The target is an endonuclease.

Target sequence: MSETPWWLYLLDCDGRLYTGISTDPQRRYQEHLSGGPKGARFTRAATQVSLLWSAEIGDRSLALRAEHRLRKLPRTRKLAVIEASLDGPAIKTLLSL

Starting antibody, with heavy chain (HC) and light chain (LC) each numbered sequentially: VH: EVQLVESGGGLVQPGGSLRLSCAASGLTDQQPYMRWVRQAPGKGLEWVSLIKDNGNKNYADSVKGRFIISRHNSKNILYLQMNSLRAEDTAVYFCARRIVEEKKYVWGQGTAVTVSA VL: DIQLTQSPSFLSASVGDRVTITCRASQGDIWTVAWYQQKPGRAPKLLIYAAGFLQSGVPSRFSGSGSGTVFTLTISSLQPEDFATYYCQQRYFGSMTFGQGTKLEIK

Computed backbone of the complex, before any changes:
């Protein structure tokens, strides 16, 4: 039986896309927004951070693989994920997971 | 459930202006992309404009320079200011919004704009 | 802008027929499409997302497939309520592009 599921998400940081995973995307987004010690190096300098998309993936191992594959996609594909509002099953399929 | 209601359509002469509104009910936050799409009588769907959560805007070439998309975040209203209207702008105008919690786009029922002398 | 071309633009078929509608993209960098059904005077209704995923409440006779530049919508056994116009759609660089539509009429 799984514990809390892991989510995959995308942020906009001053026009740049950031890919991450979390058990609570909204909380993690707030940590990035704060720019404090819990924020990522990528997001700390951003003046404007928005949570653009998230989807429930599953266990941590699967989420890490999903994160790796999403991060490697071109910006146009990441924008397509957001625009299509893909859910967990759809993004897993499109990432070949 | 989220519902979208467009308003502000009507009959207008070429060169005139109209402002369309799209009000949402049952709304949640996290809505980075909001759109206008139109459909001329007997024709297919045509994208018109997009506004992102950060305020960035995009327009179809056919309306660029004449239409202005905007929104009022605290009132959850999407607007389309249409200026220098032409006969080819005659269409039913739909708003569409991505709803994160429902993981889908929601469409309004449309508001009709007729541009004729 | 990415252009989507549907074929056929018009299709006449009988209840019970199997039909296939094709959507071809002008560029190979689209990843996936959605399929919508629209009846006159109504807003479009989402049928298929991410090329092959059925939206909740859509009958299983609808299916989608494809990748890259070519995508298909299949209706395995037409029902009277399926006579409508069908659109494929993609989203790219924050734009939204629709195919020109396929009108499906009763023979």
């Amino acid at each position: 039986m799984s514990e809390t599921p892991w989510w995959l998400y995308l942020l906009d940081c001053d026009g740049r896309l950031y890919t991450g995973i979390s058990t609570d995307p909204q909380r993690r987004y707030q940590e990035h927004l704060s720019g404090g010690p819990k924020g990522a190096r990528f997001t700390r300098a951003a003046t404007q951070v928005s949570l653009l998309w998230s989807a429930e993936i599953g266990d941590r191992s699967l989420a890490l693989r999903a994160e790796h594959r999403l991060r490697k996609l071109p910006r146009t594909r990441k924008l397509a994920v957001i625009e299509a509002s893909l859910d967990g099953p759809a993004i897993k399929t499109l990432l070949s997971l | 459930e989220v519902q979208l209601v467009e308003s502000g359509g009507g009959l207008v002469q070429p060169g005139g202006s109209l402002r369309l509104s799209c009000a949402a009910s049952g709304l949640t936050d996290q809505q980075p992309y909001m759109r206008w799409v139109r459909q001329a009588p007997g024709k297919g769907l045509e994208w018109v404009s997009l506004i992102k959560d950060n305020g960035n805007k995009n327009y179809a070439d056919s309306v660029k320079g004449r239409f202005i998309i905007s929104r009022h975040n605290s009132k959850n209203i999407l607007y389309l200011q249409m200026n220098s209207l032409r006969a080819e702008d005659t269409a039913v105008y739909f708003c569409a919004r991505r709803i994160v919690e429902e993981k889908k786009y929601v469409w309004g029922q449309g508001t009709a704009v007729t541009v004729s002398a | 802008d990415i252009q989507l071309t549907q074929s056929p633009s018009f299709l006449s078929a009988s209840v019970g027929d199997r039909v296939t509608i094709t959507c071809r993209a002008s560029q190979g960098d689209i990843w996936t499409v959605a399929w919508y059904q629209q009846k006159p005077g109504r807003a479009p209704k989402l049928l298929i997302y991410a090329a092959g995923f059925l939206q909740s409440g859509v009958p299983s006779r609808f299916s989608g497939s494809g990748s890259g530049t070519v995508f298909t919508l299949t209706i395995s056994s037409l029902q009277p309520e399926d006579f409508a116009t069908y659109y494929c759609q993609q989203r790219y660089f924050g734009s939204m592009t629709f195919g020109q539509g396929t009108k499906l009429e009763i023979k």

All structures and binding effects described here were predicted by computation, not measured in a laboratory.

The first step made the change LC T32->L, where the threonine lay against L94 of the target. The binder bearing it was predicted to stick to the target about as well as the running best, the starting antibody, which stayed in place. Leucine also reached the target's A80, A84 and L86, but contacts with L73, P89 and T76 were lost elsewhere, perhaps offsetting the fuller hydrophobic fit.

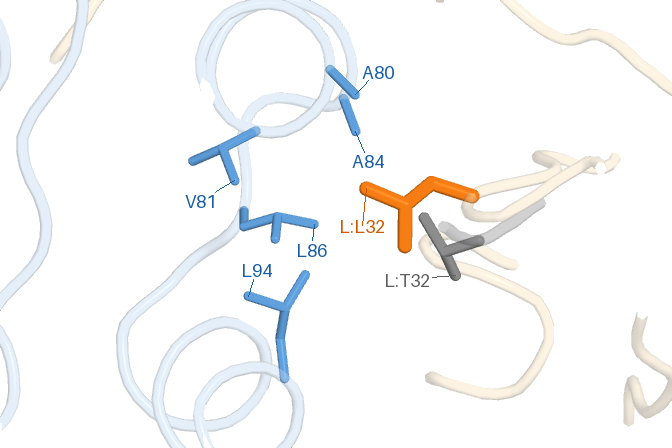
LC T32->L near target A80, A84, L86 and L94, with the old side chain gray, the new one orange and the target's residues blue. The close-ups each come from a single predicted structure, whose polar contacts are dashed; the description keeps to bonds found in a majority of the models.

The next step combined HC N54->R, LC W31->V and LC R91->Y. The asparagine hydrogen-bonded to target D12, the tryptophan covered L73, R77, V81 and L94, and the arginine bonded to the backbone of E83. Following these changes, the modelled complex was about equally stable, and they were not kept. HC R54 formed a salt bridge with D12 and LC Y91 preserved the backbone bond, while the smaller LC V31 met A80 but let go of L73 and V81. Gains and losses may have cancelled.

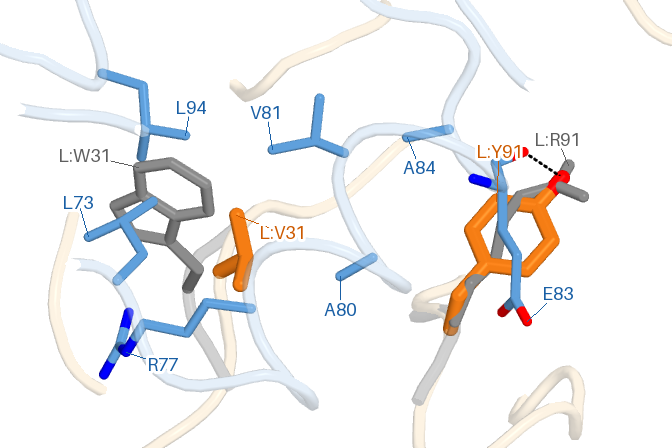
LC W31->V and LC R91->Y with target L73, R77, V81, E83 and L94.

HC R98->V, LC F53->H and LC G94->D came next. The arginine, in CDR-H3, hydrogen-bonded to the backbone of target L52 and I82; the phenylalanine rested on P89, A90 and T93; the glycine grazed E83. Together, the changes were predicted to be detrimental to binding and were dropped. The variant could not be placed reliably. Valine cannot make arginine's side-chain hydrogen bonds, and aspartate might repel E83, but neither effect was isolated.

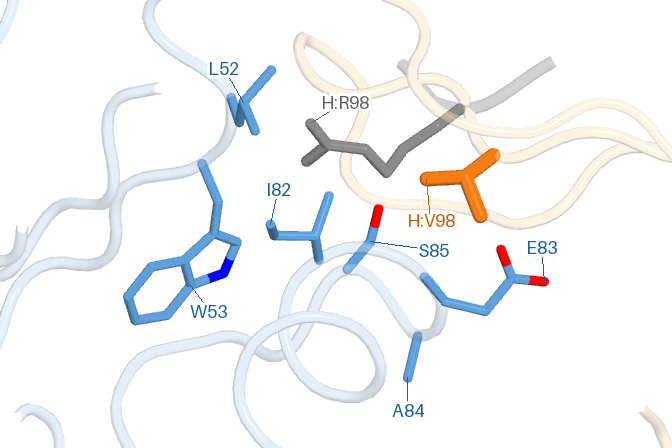
HC R98->V with target L52, W53, I82 and E83.

HC K57->T altered a CDR-H2 lysine that had no lasting contact with the target. Set against the running best, the variant was predicted to bind about the same and was not adopted. Threonine made no lasting contact either, as expected for a position outside the interface.

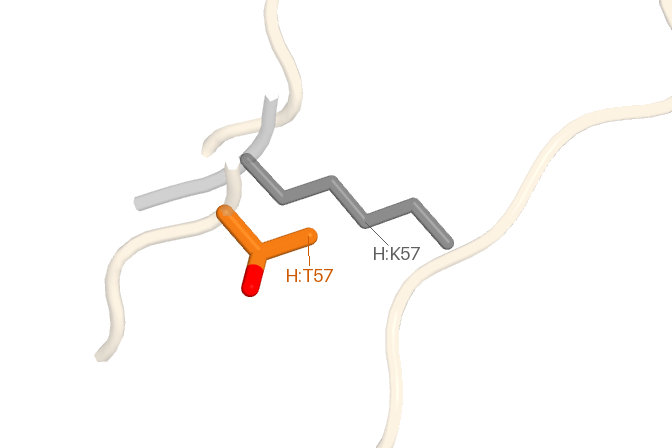
HC K57->T, with no target residue close enough to be drawn.

LC Y92->S shortened a CDR-L3 tyrosine that leaned on target T76. The binder bearing this change was predicted to stick less well than the running best and was discarded. Its position on the target was uncertain, but the loss from this single change suggested that the ring was useful, either as a contact surface or as support for its loop.

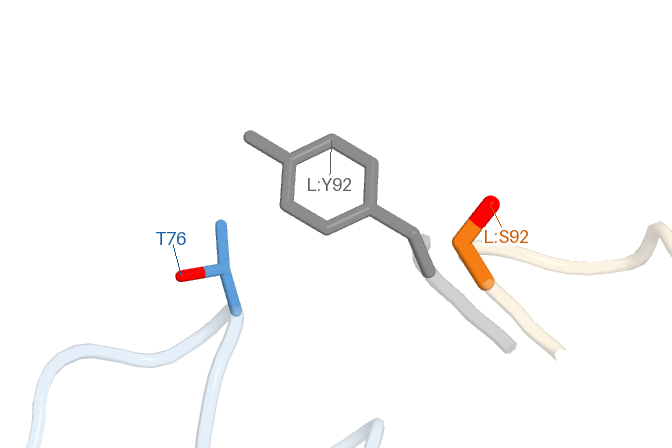
LC Y92->S beside target T76.

Another step joined HC Y105->G, LC Y49->R and LC G94->R. HC Y105 hydrogen-bonded to target E83, the framework residue LC Y49 bonded to D87 and lay against A90, and LC G94 only brushed E83. Following the changes, the complex was computed to be less stable, and the running best stood. No dependable binding geometry emerged. Removing the tyrosines from both acidic residues was a plausible cause, although an arginine in place of glycine could also have crowded CDR-L3.

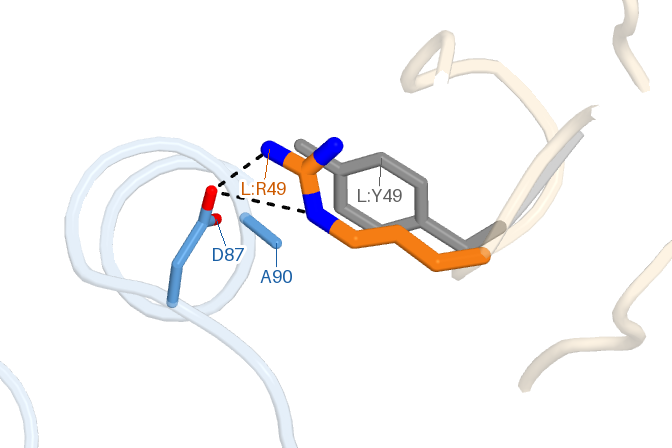
LC Y49->R with target D87 and A90.

HC R98->L was then paired with LC F93->S, replacing the arginine that bonded to the backbone of target L52 and I82 and a phenylalanine that touched T76. Applied to this binder, the pair was predicted to be roughly neutral for binding and was not kept. Leucine lay against S85 without the backbone bonds, while serine still met T76. The result could have meant either harmless changes or opposing ones.

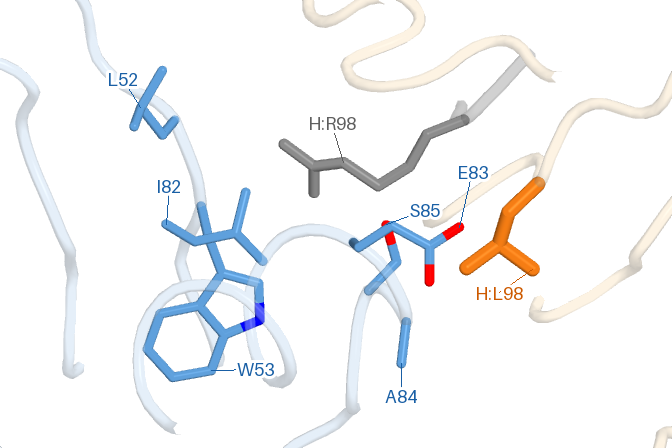
HC R98->L with target L52, I82 and S85.

HC R98->F and LC F53->T revisited the same arginine and the CDR-L2 ring that rested on target P89, A90 and T93. This variant was predicted to bind far more weakly than the running best and was set aside. No trustworthy pose was found. Phenylalanine offers no side-chain hydrogen bond donor and threonine much less nonpolar surface than a ring, so either could have contributed.

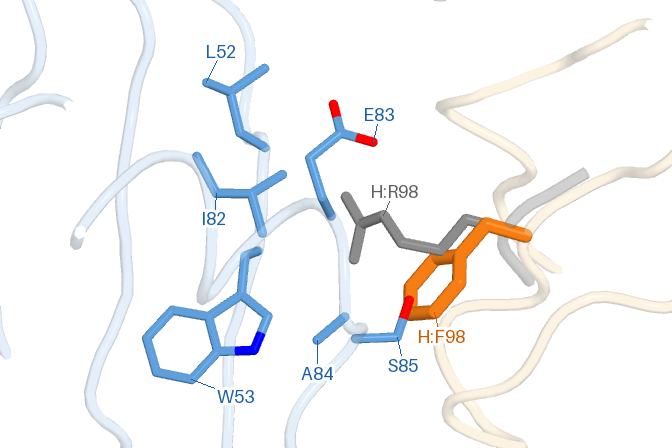
HC R98->F, laid onto the earlier design's pose, with target L52, W53, I82 and S85.

LC F93->S was next tried alone, removing the ring that touched target T76. The binder bearing it was predicted to stick better and became the running best. Serine merely skimmed R77, but LC W31 gained a hydrogen bond to the backbone of target L94, LC Y92 moved from T76 to L86, and HC R98 met E83. The smaller residue probably let its neighbors settle differently. In hindsight, HC R98->L appeared to have cancelled this benefit when the two were paired.

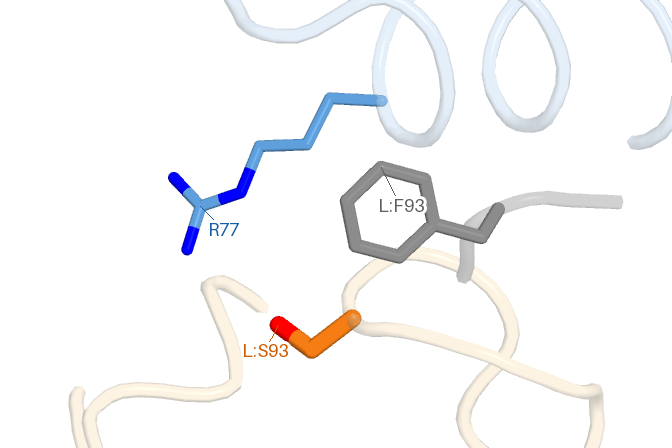
LC F93->S near target R77, with the old binder laid onto the new pose.

HC R35->Q, LC T32->I and LC Y49->H followed. The arginine, in CDR-H1, formed a salt bridge with target E83, the threonine touched L94, and the tyrosine engaged D87 and A90. With these changes, the modelled complex was much less stable, and none was retained. The new contacts could not be established. Neutral glutamine cannot form a salt bridge, which offered one explanation, though the light-chain changes may have shared the cost.

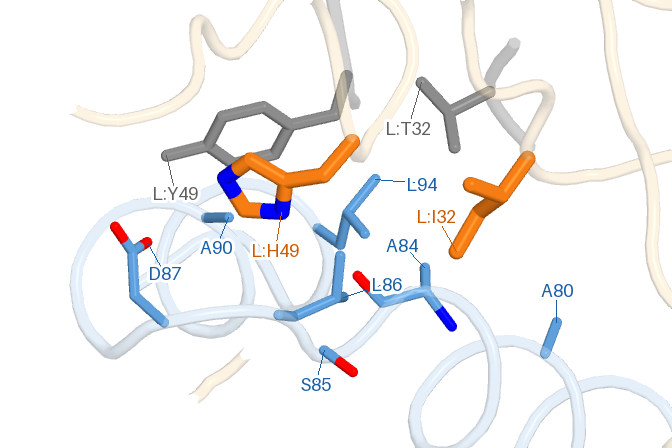
LC Y49->H and LC T32->I with target A80, D87, A90 and L94.

The following step brought together LC I30->E, LC T32->L and LC M96->W. The isoleucine scarcely reached target R77, the threonine touched L94, and the methionine had no persistent contact. The combination was predicted to be beneficial for binding and became the running best. LC W96 hydrogen-bonded to E83, LC L32 lay against A80, and LC E30 made no regular contact. HC Q30 and HC V100 gained contact with target L51, while LC W31 lost its backbone bond. Since LC T32->L alone had been neutral earlier, the indole's bond to E83 was an appealing explanation, but an untested one.

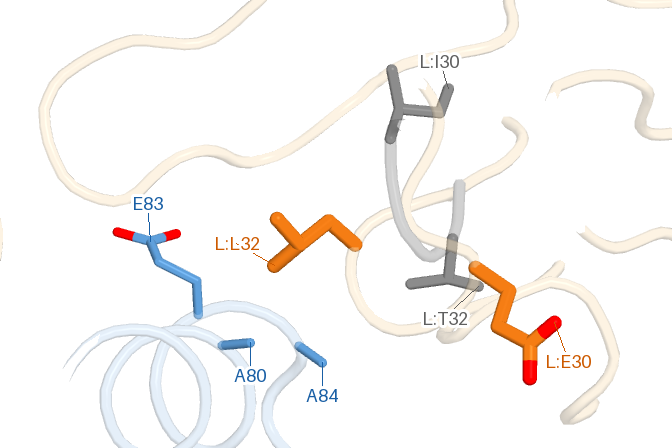
LC T32->L and LC I30->E with target A80, E83 and A84, the old binder laid onto the new pose.

HC M34->S, HC R98->L and LC L32->G were then applied. The methionine had no regular target contact, the arginine bonded to target S85 and the backbone of L52 and I82, and the leucine touched A80. Compared with the running best, the variant was predicted to bind much more weakly and was dropped. Its pose was unresolved. Besides removing those interactions, the changes may have loosened the heavy domain, where this methionine usually points into the core.

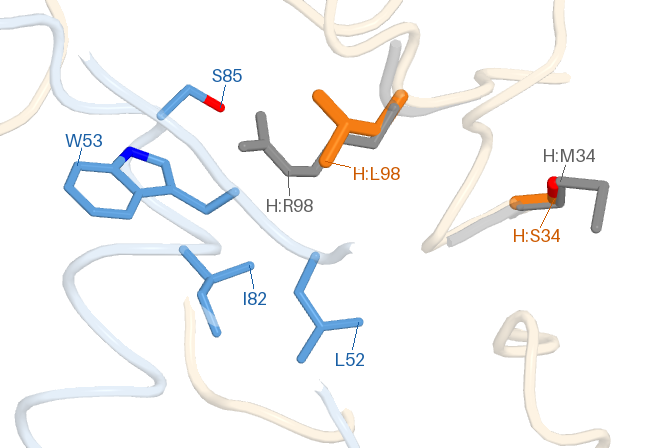
HC R98->L and HC M34->S, laid onto the earlier design's pose, with target L52, I82 and S85.

LC Y92->F removed the hydroxyl from a tyrosine that by now only grazed target E83. The binder bearing this change was predicted to stick about as well as the running best, which was retained. Phenylalanine grazed E83 likewise. Taken with the earlier serine variant, this suggested that the ring mattered more than its hydroxyl.

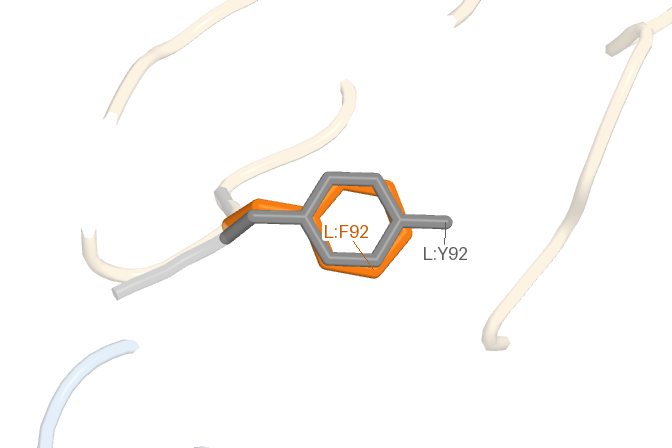
LC Y92->F, with no target residue near enough to be shown.

Next came HC P32->M, HC R35->N and LC W31->Q. The proline lay against target L52, the arginine paired with E83, and the tryptophan spanned L73, R77, V81 and L94. Following these changes, the complex was predicted to be far less stable, and they were discarded. No reliable arrangement was obtained. The salt-bridge partner was again removed, and polar glutamine probably suited the largely hydrophobic patch poorly, whereas valine had been tolerated there in another combination.

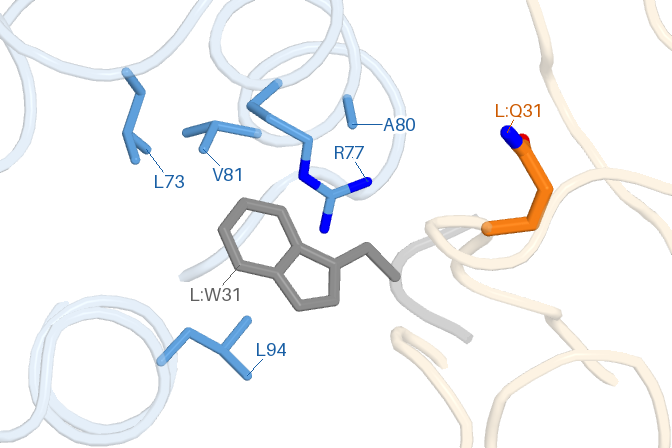
LC W31->Q, laid onto the earlier design's pose, with target L73, R77, V81 and L94.

HC R35->E and LC Y49->Q replaced the arginine paired with target E83 and the tyrosine that bonded to D87 and rested on L86 and A90. The pair was predicted to be strongly detrimental to binding and was not kept. Glutamate made no sustained contact, glutamine touched A84 instead, and neighboring heavy-chain contacts with target Y29, L52 and I82 disappeared. Placing a negative charge opposite E83 likely contributed.

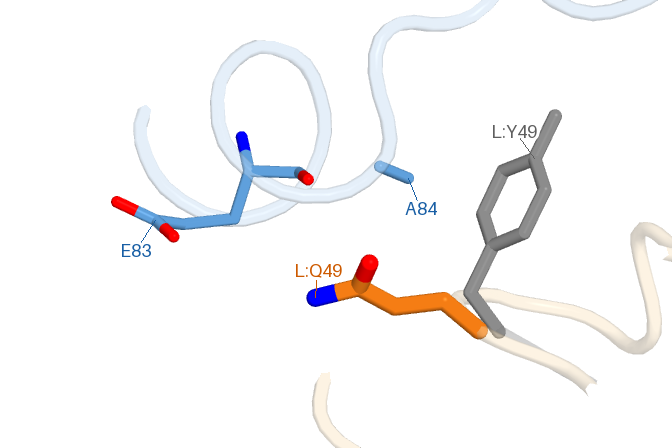
LC Y49->Q with target E83 and A84, the old binder laid onto the new pose.

HC Y33->I and LC Y49->K exchanged a tyrosine lying against target I82 and E83 and the one engaging L86, D87 and A90. Versus the running best, this variant was predicted to bind far more weakly and was set aside. Isoleucine only skimmed E83, and lysine formed a salt bridge with D87 but lost L86 and A90. The new charge pair apparently could not make up for the lost aromatic surfaces.

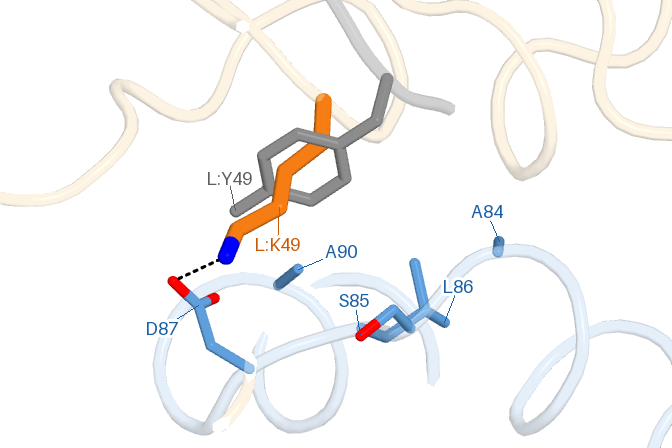
LC Y49->K with target L86, D87 and A90.

HC D53->H was combined with LC V33->F. The aspartate, in CDR-H2, hydrogen-bonded to target S50, while the valine had no lasting contact. The binder bearing both changes was predicted to stick better and became the running best. Histidine hydrogen-bonded to D12 and lay against S50 and L52, plausibly suiting this acidic spot better than a carboxylate had. Phenylalanine stayed off the target, but its neighbor LC L32 gained contact with E83, so an indirect contribution remained possible.

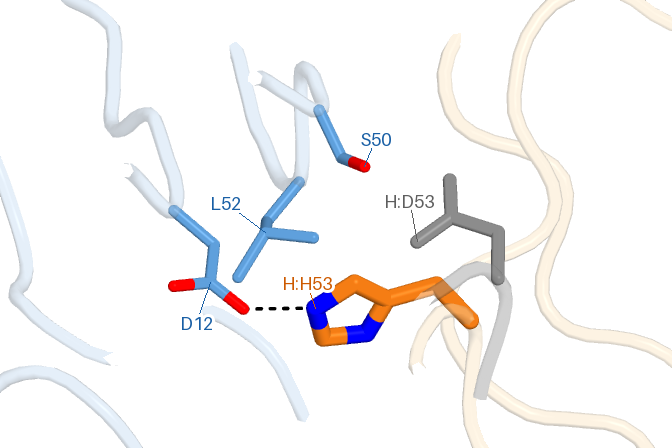
HC D53->H with target D12, S50 and L52.

This was the best design overall, carrying HC D53->H together with LC I30->E, T32->L, V33->F, F93->S and M96->W. It was predicted to bind far better than the starting antibody, with a confidently modelled interface.

Final sequence: VH: EVQLVESGGGLVQPGGSLRLSCAASGLTDQQPYMRWVRQAPGKGLEWVSLIKHNGNKNYADSVKGRFIISRHNSKNILYLQMNSLRAEDTAVYFCARRIVEEKKYVWGQGTAVTVSA VL: DIQLTQSPSFLSASVGDRVTITCRASQGDEWLFAWYQQKPGRAPKLLIYAAGFLQSGVPSRFSGSGSGTVFTLTISSLQPEDFATYYCQQRYSGSWTFGQGTKLEIK

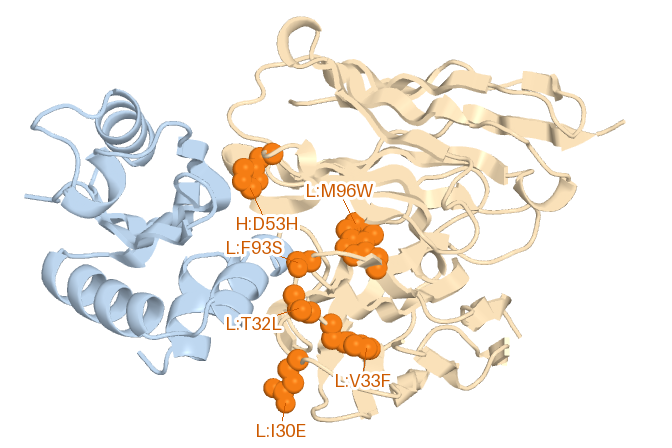
The whole final complex, with the target pale blue, the binder pale orange and side chains that differ from the start as orange spheres.

The predictions favored a binder organized around the target's helical residue E83, with a positive charge at HC R35, hydrogen bond donors at HC Y105 and LC W96, and HC Y33 alongside. HC R98 and LC R91 supplied long polar side chains that reached the nearby target backbone. Around this center, nonpolar surface was favored: LC W31 over target L73, V81 and L94, LC L32 against A80, LC F53 against A90 and T93, and LC Y49 both covering L86 and bonding to D87. On the target's strands, the best design placed HC P32 and HC V100 against L52, and a ring able to hydrogen-bond, HC H53, beside D12.

The predictions argued against removing or reversing the charge at HC 35, putting a hydrophobic residue at HC 98, or replacing LC Y49, even with a positive residue facing D87. Those warnings came from combined changes, so individual costs remained uncertain. The cleanest evidence lay in CDR-L3, where single changes favored keeping an aromatic ring at LC 92 and using a small serine rather than phenylalanine at LC 93.